# Fitting a nanobody to a helix-turn-helix domain

Greasy side chains sit among acidic and basic ones at this site on a helix-turn-helix domain-containing protein from Pseudomonas aeruginosa. How can a nanobody cover such a surface without leaving charges unpartnered? All structures and outcomes here come from a prediction model, and real binding may differ.

Target sequence: GADPGRPAVARLQALLAERLAEPPDLDEMAEQVGLSKYHLLRAFKKATGLSPRQWSMQLRTRRALGLLRRGLAVGEVAHALGFADQSHLTRYFTSAYGISPGRYQRAVRG

Starting nanobody: QVQLVESGGGLVQAGDSLRLACAASGITLSNYAVGWFRQAPGKEREYIARINRSGSSTYYADSVKGRYTISRDNAKNTAYLQMNSLKPEDTANYYCAAIRFDGGDDGEDDYDYWGQGTQVTVSS

The two are predicted to dock like this:
């Protein structure tokens, strides 16, 4: 039968994607889906293999690729996606892709 | 540049109280959850308390529950840890840390920024 936590996870993913720059905290997420914080984390991890934080950070770094290709400066990309600063974006981006955002941008634009 | 600066540590007697402060610059702390960690000599760092962005939700480790109170004053860009009924086993270097996205199984590897620490020594 259906996993009763699966619809809640889909709703959380939609919420996280909508609010990448200003993410909901755990209390807000739990309220949105009517689960305890503990059950929410377990259900989300079971369905995605990641915590909501990890999932959101991966989406942000993926979205950064598109913005960099469009020519936004690295600092502008960090701001648009809700990273604390350019260094914060660079740390996560380089961890995900093995190349700095600036170097990636130069490679894809020119 | 982002800085978290802890203050309020020192040498006290068992049974005393101390209030630690974590003053932030370079970020708006109201956008972050704040955690407190401590590390005694030769031991692993212990996650002891957390307060969410609004201050509406807190967490405490069993080792400190009932004795420590975490709070925040977002207007002053500062978080606090009130420590009561201190014991010699509370002796440690205390760190505050900030995490923008409080949406996971938050261990020390998840925190975005860290303070340098403030030493608390509790003598018997």
């Amino acid at each position: 039968g259906a996993d009763p936590g699966r619809p809640a996870v889909a709703r959380l993913q939609a919420l996280l994607a909508e609010r990448l720059a200003e993410p909901p905290d755990l209390d807000e997420m739990a309220e949105q889906v009517g689960l305890s914080k503990y059950h929410l984390l377990r259900a989300f991890k079971k369905a995605t293999g990641l915590s909501p934080r990890q999932w959101s950070m991966q989406l942000r770094t993926r979205r950064a690729l598109g913005l960099l290709r469009r020519g936004l400066a690295v600092g502008e990309v960090a701001h648009a996606l809700g990273f604390a600063d350019q260094s914060h974006l660079t740390r996560y981006f380089t961890s995900a892709y093995g190349i700095s955002p600036g170097r990636y941008q130069r490679a894809v634009r020119g | 540049q982002v800085q978290l600066v802890e203050s309020g540590g020192g040498l006290v007697q068992a049974g005393d109280s101390l209030r630690l402060a974590c003053a932030a610059s370079g970020i708006t702390l109201s956008n972050y959850a704040v955690g407190w960690f401590r590390q005694a000599p030769g031991k692993e760092r212990e996650y002891i308390a957390r307060i969410n962005r609004s201050g509406s939700s807190t967490y405490y480790a069993d080792s400190v529950k009932g004795r420590y109170t975490i709070s925040r004053d977002n207007a002053k860009n500062t978080a606090y840890l009130q420590m009561n009924s201190l014991k010699p086993e509370d002796t440690a270097n205390y760190y505050c840390a900030a995490i923008r996205f409080d949406g996971g199984d938050d261990g020390e590897d998840d925190y975005d920024y860290w303070g340098q620490g403030t030493q608390v020594t509790v003598s018997s």

Numbering is sequential along each chain, with no antibody scheme. Each design edits the best so far, the incumbent, and is compared with it.

1. What does Y113F do to target engagement? Binder Tyr113 is in CDR3, and its contacts are unknown because the starting nanobody has no reliable pose. Prediction: probably stronger engagement. Phe113 rests against target Ala84 and His88, where a ring without a hydroxyl may be easier to bury. This design becomes the incumbent.

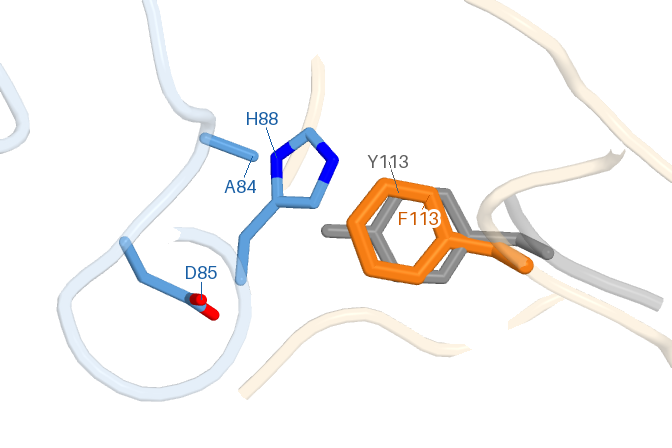
Y113F near target Ala84, Asp85 and His88, with the old side chain gray, the new one orange and target residues blue. Dashes in these pictures mark polar contacts in a single prediction; some don't hold up in repeat predictions, and the text doesn't count them.

2. Is S57K worth ordering? In CDR2, binder Ser57 hydrogen-bonds to target Lys37. Prediction: no, binding drops. The model cannot place this variant with confidence, plausibly because a hydrogen-bond partner for Lys37 has become a repelling positive charge.

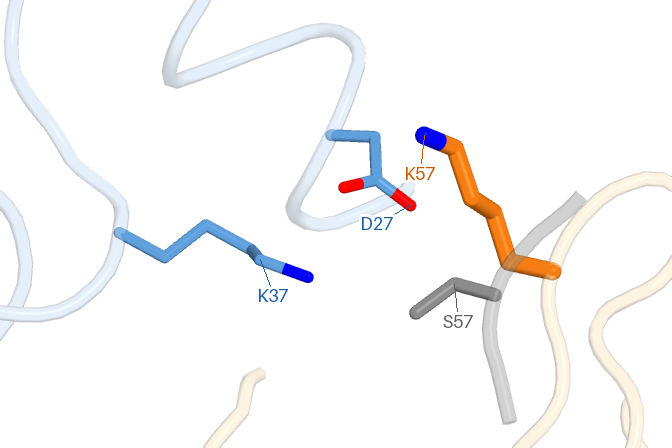
S57K near target Asp27 and Lys37.

3. Does Y111K weaken binding? Binder Tyr111, in CDR3, has no consistent contact with the target. Prediction: yes, severely. No dependable pose remains. Lost contacts cannot explain this, but the ring may support the loop's shape, or lysine may be unwelcome near target Arg91.

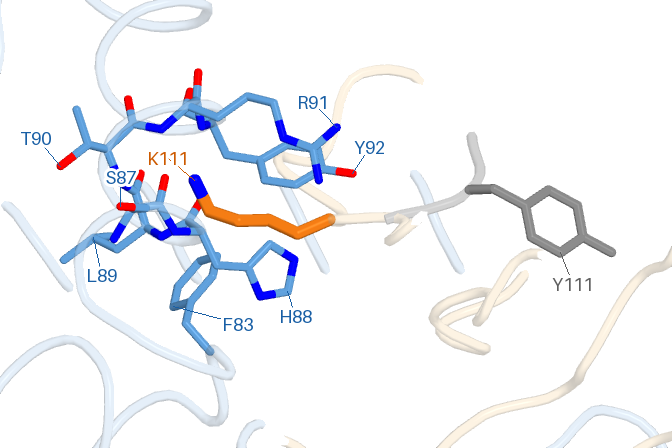
Y111K laid onto the incumbent's pose, near target His88, Arg91 and Tyr92.

4. Does D110Y help, hurt or do neither? Binder Asp110, in CDR3, lies against target Arg53, forming a salt bridge and a backbone hydrogen bond. Prediction: neutral. Tyrosine keeps the packing and backbone bond, while binder Asp112 gains contact with target Tyr92, perhaps offsetting the lost salt bridge. The incumbent stays.

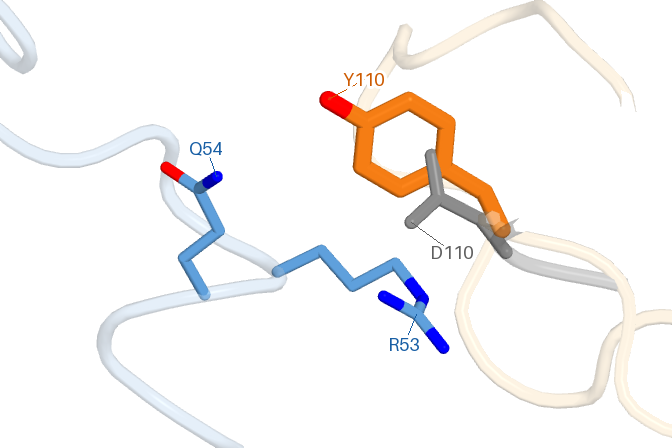
D110Y near target Arg53 and Gln54.

5. Would D109E tighten or loosen the grip? Binder Asp109, also in CDR3, makes no lasting target contact. Prediction: neither, likely. Glutamate makes none either, and lengthening an acid away from the interface presumably changes little.

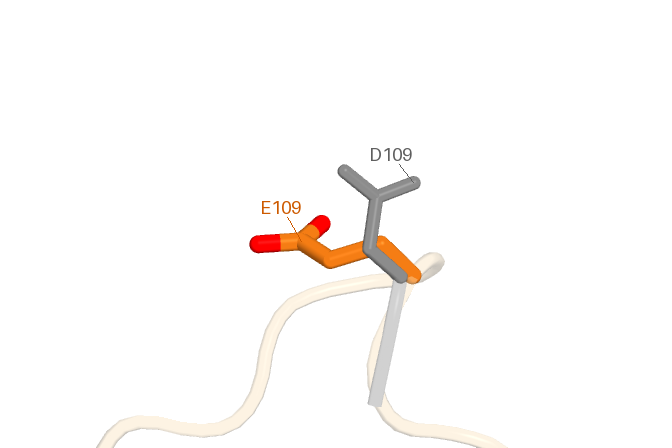
D109E, with no target residue close enough to draw.

6. How does R100Y affect engagement? Binder Arg100, in CDR3, hydrogen-bonds to the backbone of target Ala21. Prediction: probably no change. Tyrosine preserves that bond and adds packing against target Pro23, Arg60 and Gly82. The extra contacts bring no clear benefit, so Arg100 stays.

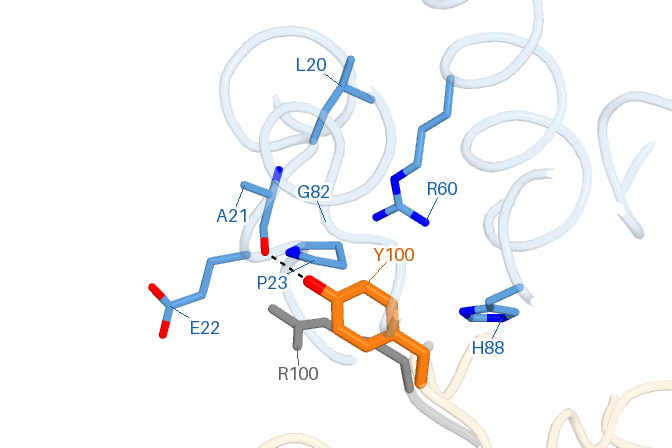
R100Y near target Ala21, Pro23, Arg60 and Gly82.

7. Would ordering Y111W get us a better or worse binder? The edit replaces CDR3's Tyr111, which has no regular partner on the target. Prediction: about the same. Tryptophan grazes target Tyr92, and the bond from binder Ser57 to target Lys37 disappears. Tolerating tryptophan but not lysine suggests that this position prefers an uncharged ring.

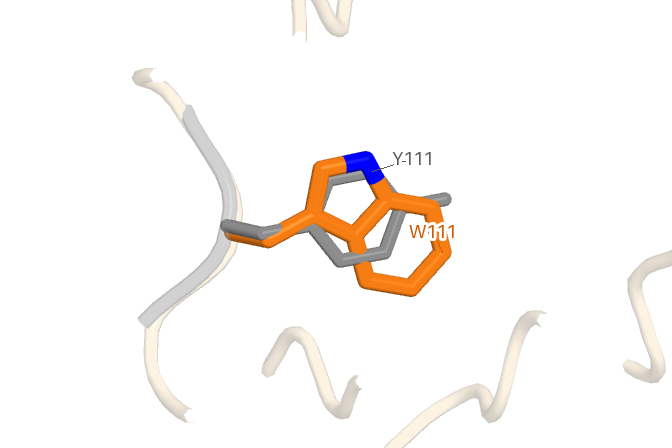
Y111W, with no target residue close enough to draw.

8. Does D112N weaken binding? Binder Asp112, in CDR3, forms salt bridges with target Arg53 and Arg91, hydrogen-bonds to His88 and Tyr92, and leans on His88. It also makes a backbone hydrogen bond with Arg91. Prediction: yes, drastically. The pose becomes uncertain. Asparagine is nearly the same size, so the charge, or the carboxylate's ability to accept hydrogen bonds, probably matters.

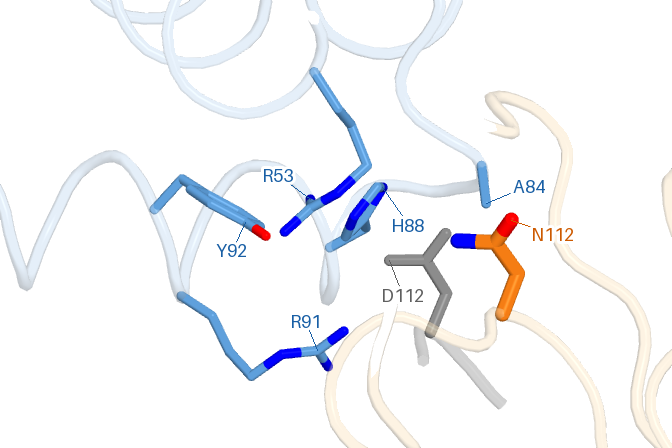
D112N among target Arg53, His88, Arg91 and Tyr92.

9. Is G103A/D112G helpful, harmful or neutral? In the binder's CDR3, Gly103 skims target Leu26, Leu41, Pro52 and Arg53, while Asp112 holds the polar network just described. Prediction: very harmful. No convincing pose emerges. Losing the carboxylate could be enough, given D112N, but the alanine's effect cannot be separated out.

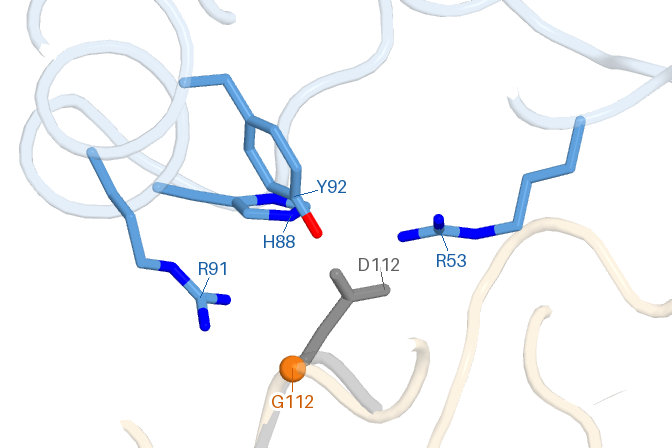
D112G laid onto the incumbent's pose, near target Arg53, His88, Arg91 and Tyr92.

10. Would I99L/G103F tighten or loosen the grip? In CDR3, binder Ile99 sits against target Arg53, and Gly103 only brushes Leu26, Leu41, Pro52 and Arg53. Prediction: tighten it greatly. Leu99 hardly reaches target Arg53, but Phe103 nestles among Leu16, Pro23, Met29, Pro52, Arg53 and Ser56. Binder Phe101 gives up target Leu16, Met29 and Pro52, gaining Met57 and a backbone hydrogen bond with Arg53. Binder Arg100 also meets target His88. The nonpolar patch seems better filled by two rings, although neither edit is tested alone. Both join the incumbent.

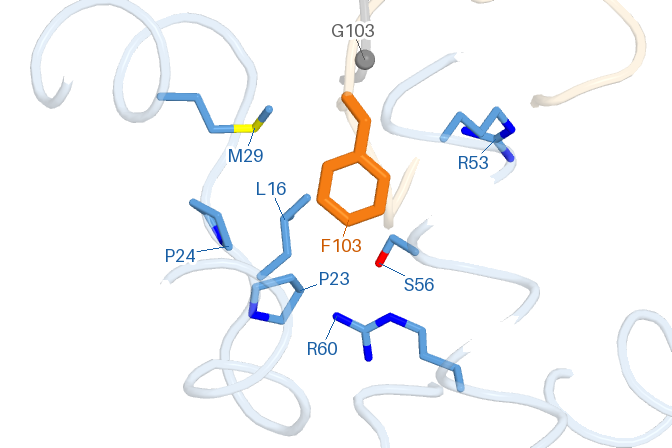
G103F among target Leu16, Pro23, Met29, Arg53 and Ser56.

11. What follows from D102L? Binder Asp102, in CDR3, presses against target Asp25 despite their like charges, and shares a backbone-to-backbone hydrogen bond with Leu26. Prediction: probably much weaker engagement. Leucine makes only glancing contact with target Pro24 and Asp25, and the backbone bond goes. Packing is also lost between binder Arg53 and target Asp25, binder Arg100 and target Pro23, and binder Phe103 and target Leu16. Aspartate may hold the loop in a shape worth more than the repulsion costs.

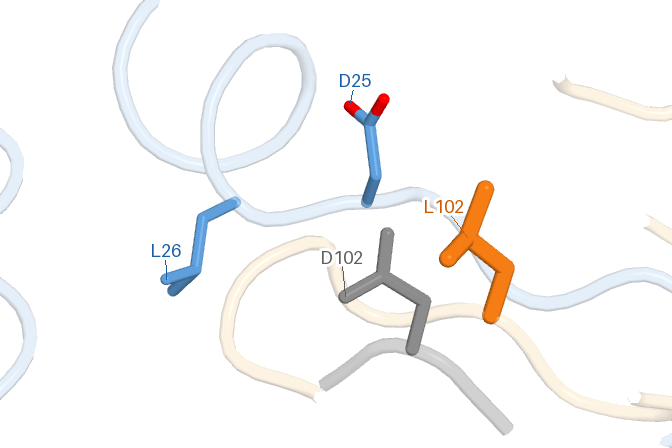
D102L near target Asp25 and Leu26.

12. Should G104S go on the order form? Binder Gly104, in CDR3, lightly touches target Leu26 and Leu41. Prediction: binding is about the same, so the edit is left out. Serine just brushes Leu26, suggesting room for a small side chain but little for it to hold.

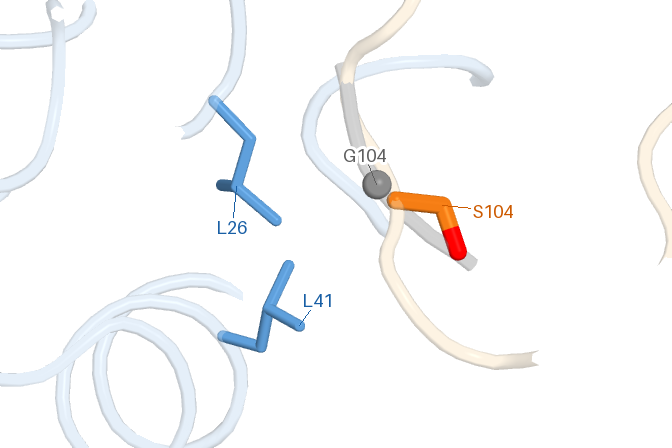
G104S near target Leu26 and Leu41.

13. Does F101L weaken binding? Binder Phe101, in CDR3, contacts target Pro23, Met57, Arg60, Gly82 and Phe83, with a backbone hydrogen bond to Arg53. Prediction: yes, it does. Leucine lies against target Pro23, Arg53, Met57 and Arg60 but loses Gly82, Phe83 and the backbone bond. Binder Ser57, Arg100 and Asp102 lose contacts too. The smaller side chain probably underfills the space.

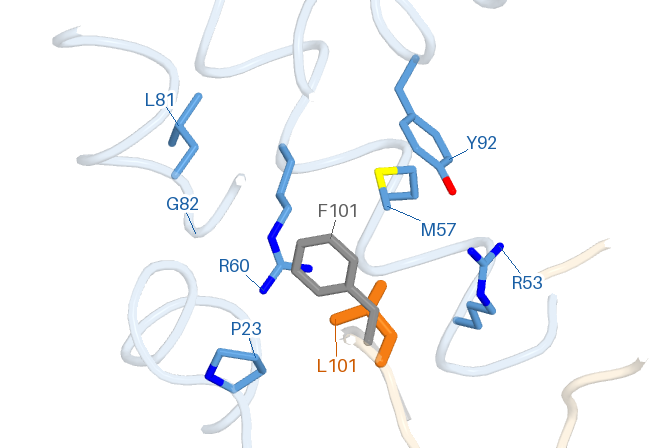
F101L near target Pro23, Met57, Arg60 and Gly82.

14. How does D112F rate: help, harm or neither? In the current incumbent, binder Asp112 hydrogen-bonds to target His88 and Tyr92, rests on His88 and makes a backbone bond with Arg91. Prediction: it hurts badly. The model finds no trustworthy pose. Like asparagine and glycine, phenylalanine lacks the carboxylate that this polar cluster appears to need.

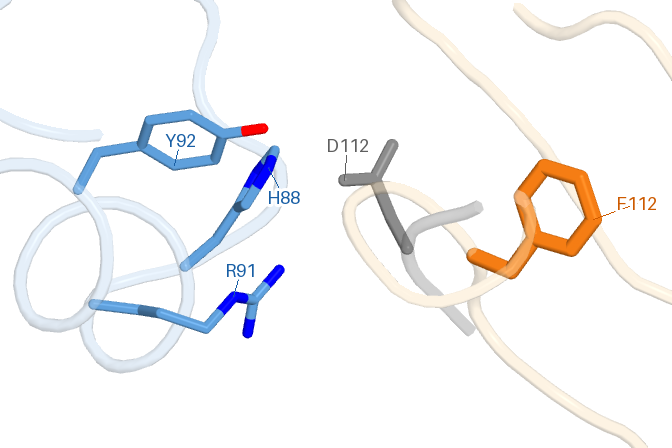
D112F near target His88, Arg91 and Tyr92.

15. Would L99R/D102L make the hold firmer or looser? Binder Leu99 grazes target Arg53, while Asp102 lies against Asp25 and bonds to the Leu26 backbone. Prediction: far looser. The binder has no settled placement. Arginine could repel target Arg53, but D102L is already very costly alone, so the role of L99R is unclear.

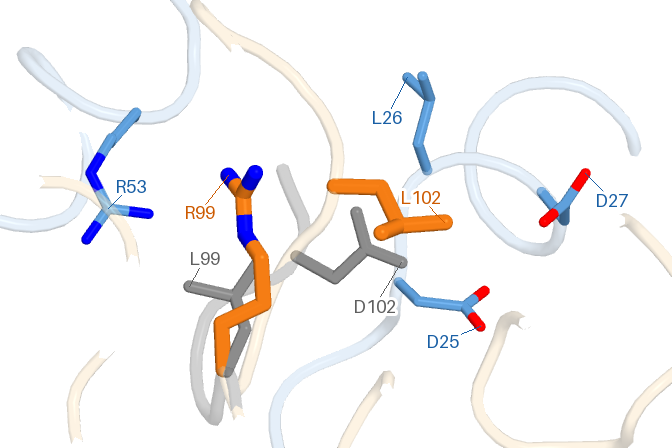
L99R/D102L laid onto the incumbent's pose, near target Asp25, Leu26, Asp27 and Arg53.

16. What does D110Y do to engagement now that the binder carries Leu99 and Phe103? Binder Asp110 still contacts target Arg53 and forms a salt bridge with it. Prediction: probably stronger engagement. Tyrosine gives up the salt bridge but stays against the arginine, possibly through a cation–π interaction. The same edit is neutral in design 4, so the rearranged loop may suit the ring better, though the contacts do not show how. The edit is kept.

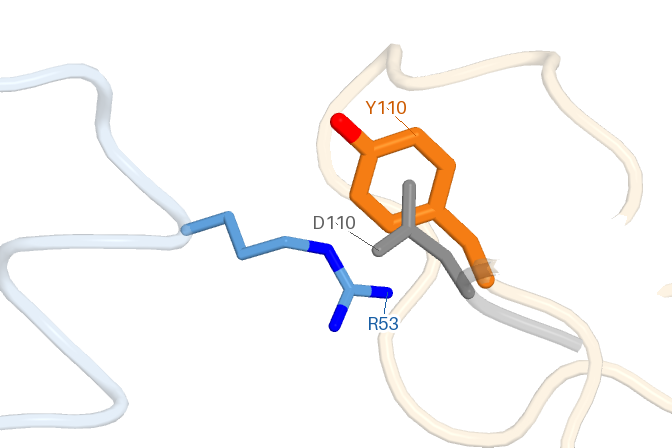
D110Y beside target Arg53.

The best design overall is I99L/G103F/D110Y/Y113F. It has a confidently modelled interface and is predicted to bind far better than the starting nanobody.

Final nanobody: QVQLVESGGGLVQAGDSLRLACAASGITLSNYAVGWFRQAPGKEREYIARINRSGSSTYYADSVKGRYTISRDNAKNTAYLQMNSLKPEDTANYYCAALRFDFGDDGEDYYDFWGQGTQVTVSS

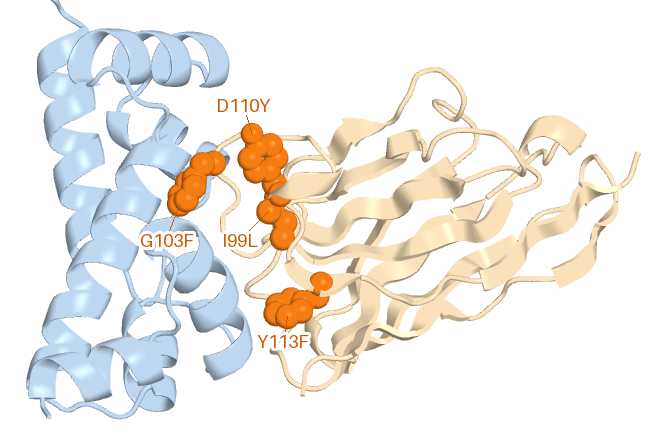
The final complex, with the target pale blue, the binder pale orange and side chains that differ from the start as orange spheres.

So what does this target want? The predictions favor aromatic rings along CDR3. Binder Phe101 covers target Pro23, Met57 and Phe83, Phe103 (introduced together with Leu99) reaches Leu16 and Met29, and Phe113 meets Ala84 and His88. In this setting, they also favor Tyr110 against target Arg53, which keeps a salt bridge to binder Asp105.

Polar partners matter too. The predictions favor aspartate at binder position 112, facing target His88, Arg91 and Tyr92, and at 102, beside Asp25 and Leu26. In CDR2, Ser57 bonds to target Lys37, while the untested Asn52 and Arg53 pair with target Asp27 and Asp25, respectively. Binder positions 100, 104 and 109 tolerate the replacements tried without gaining from them. The edits predicted to be worth avoiding are lysine at 57 or 111, leucine at 101 or 102, and any that remove the acid at 112.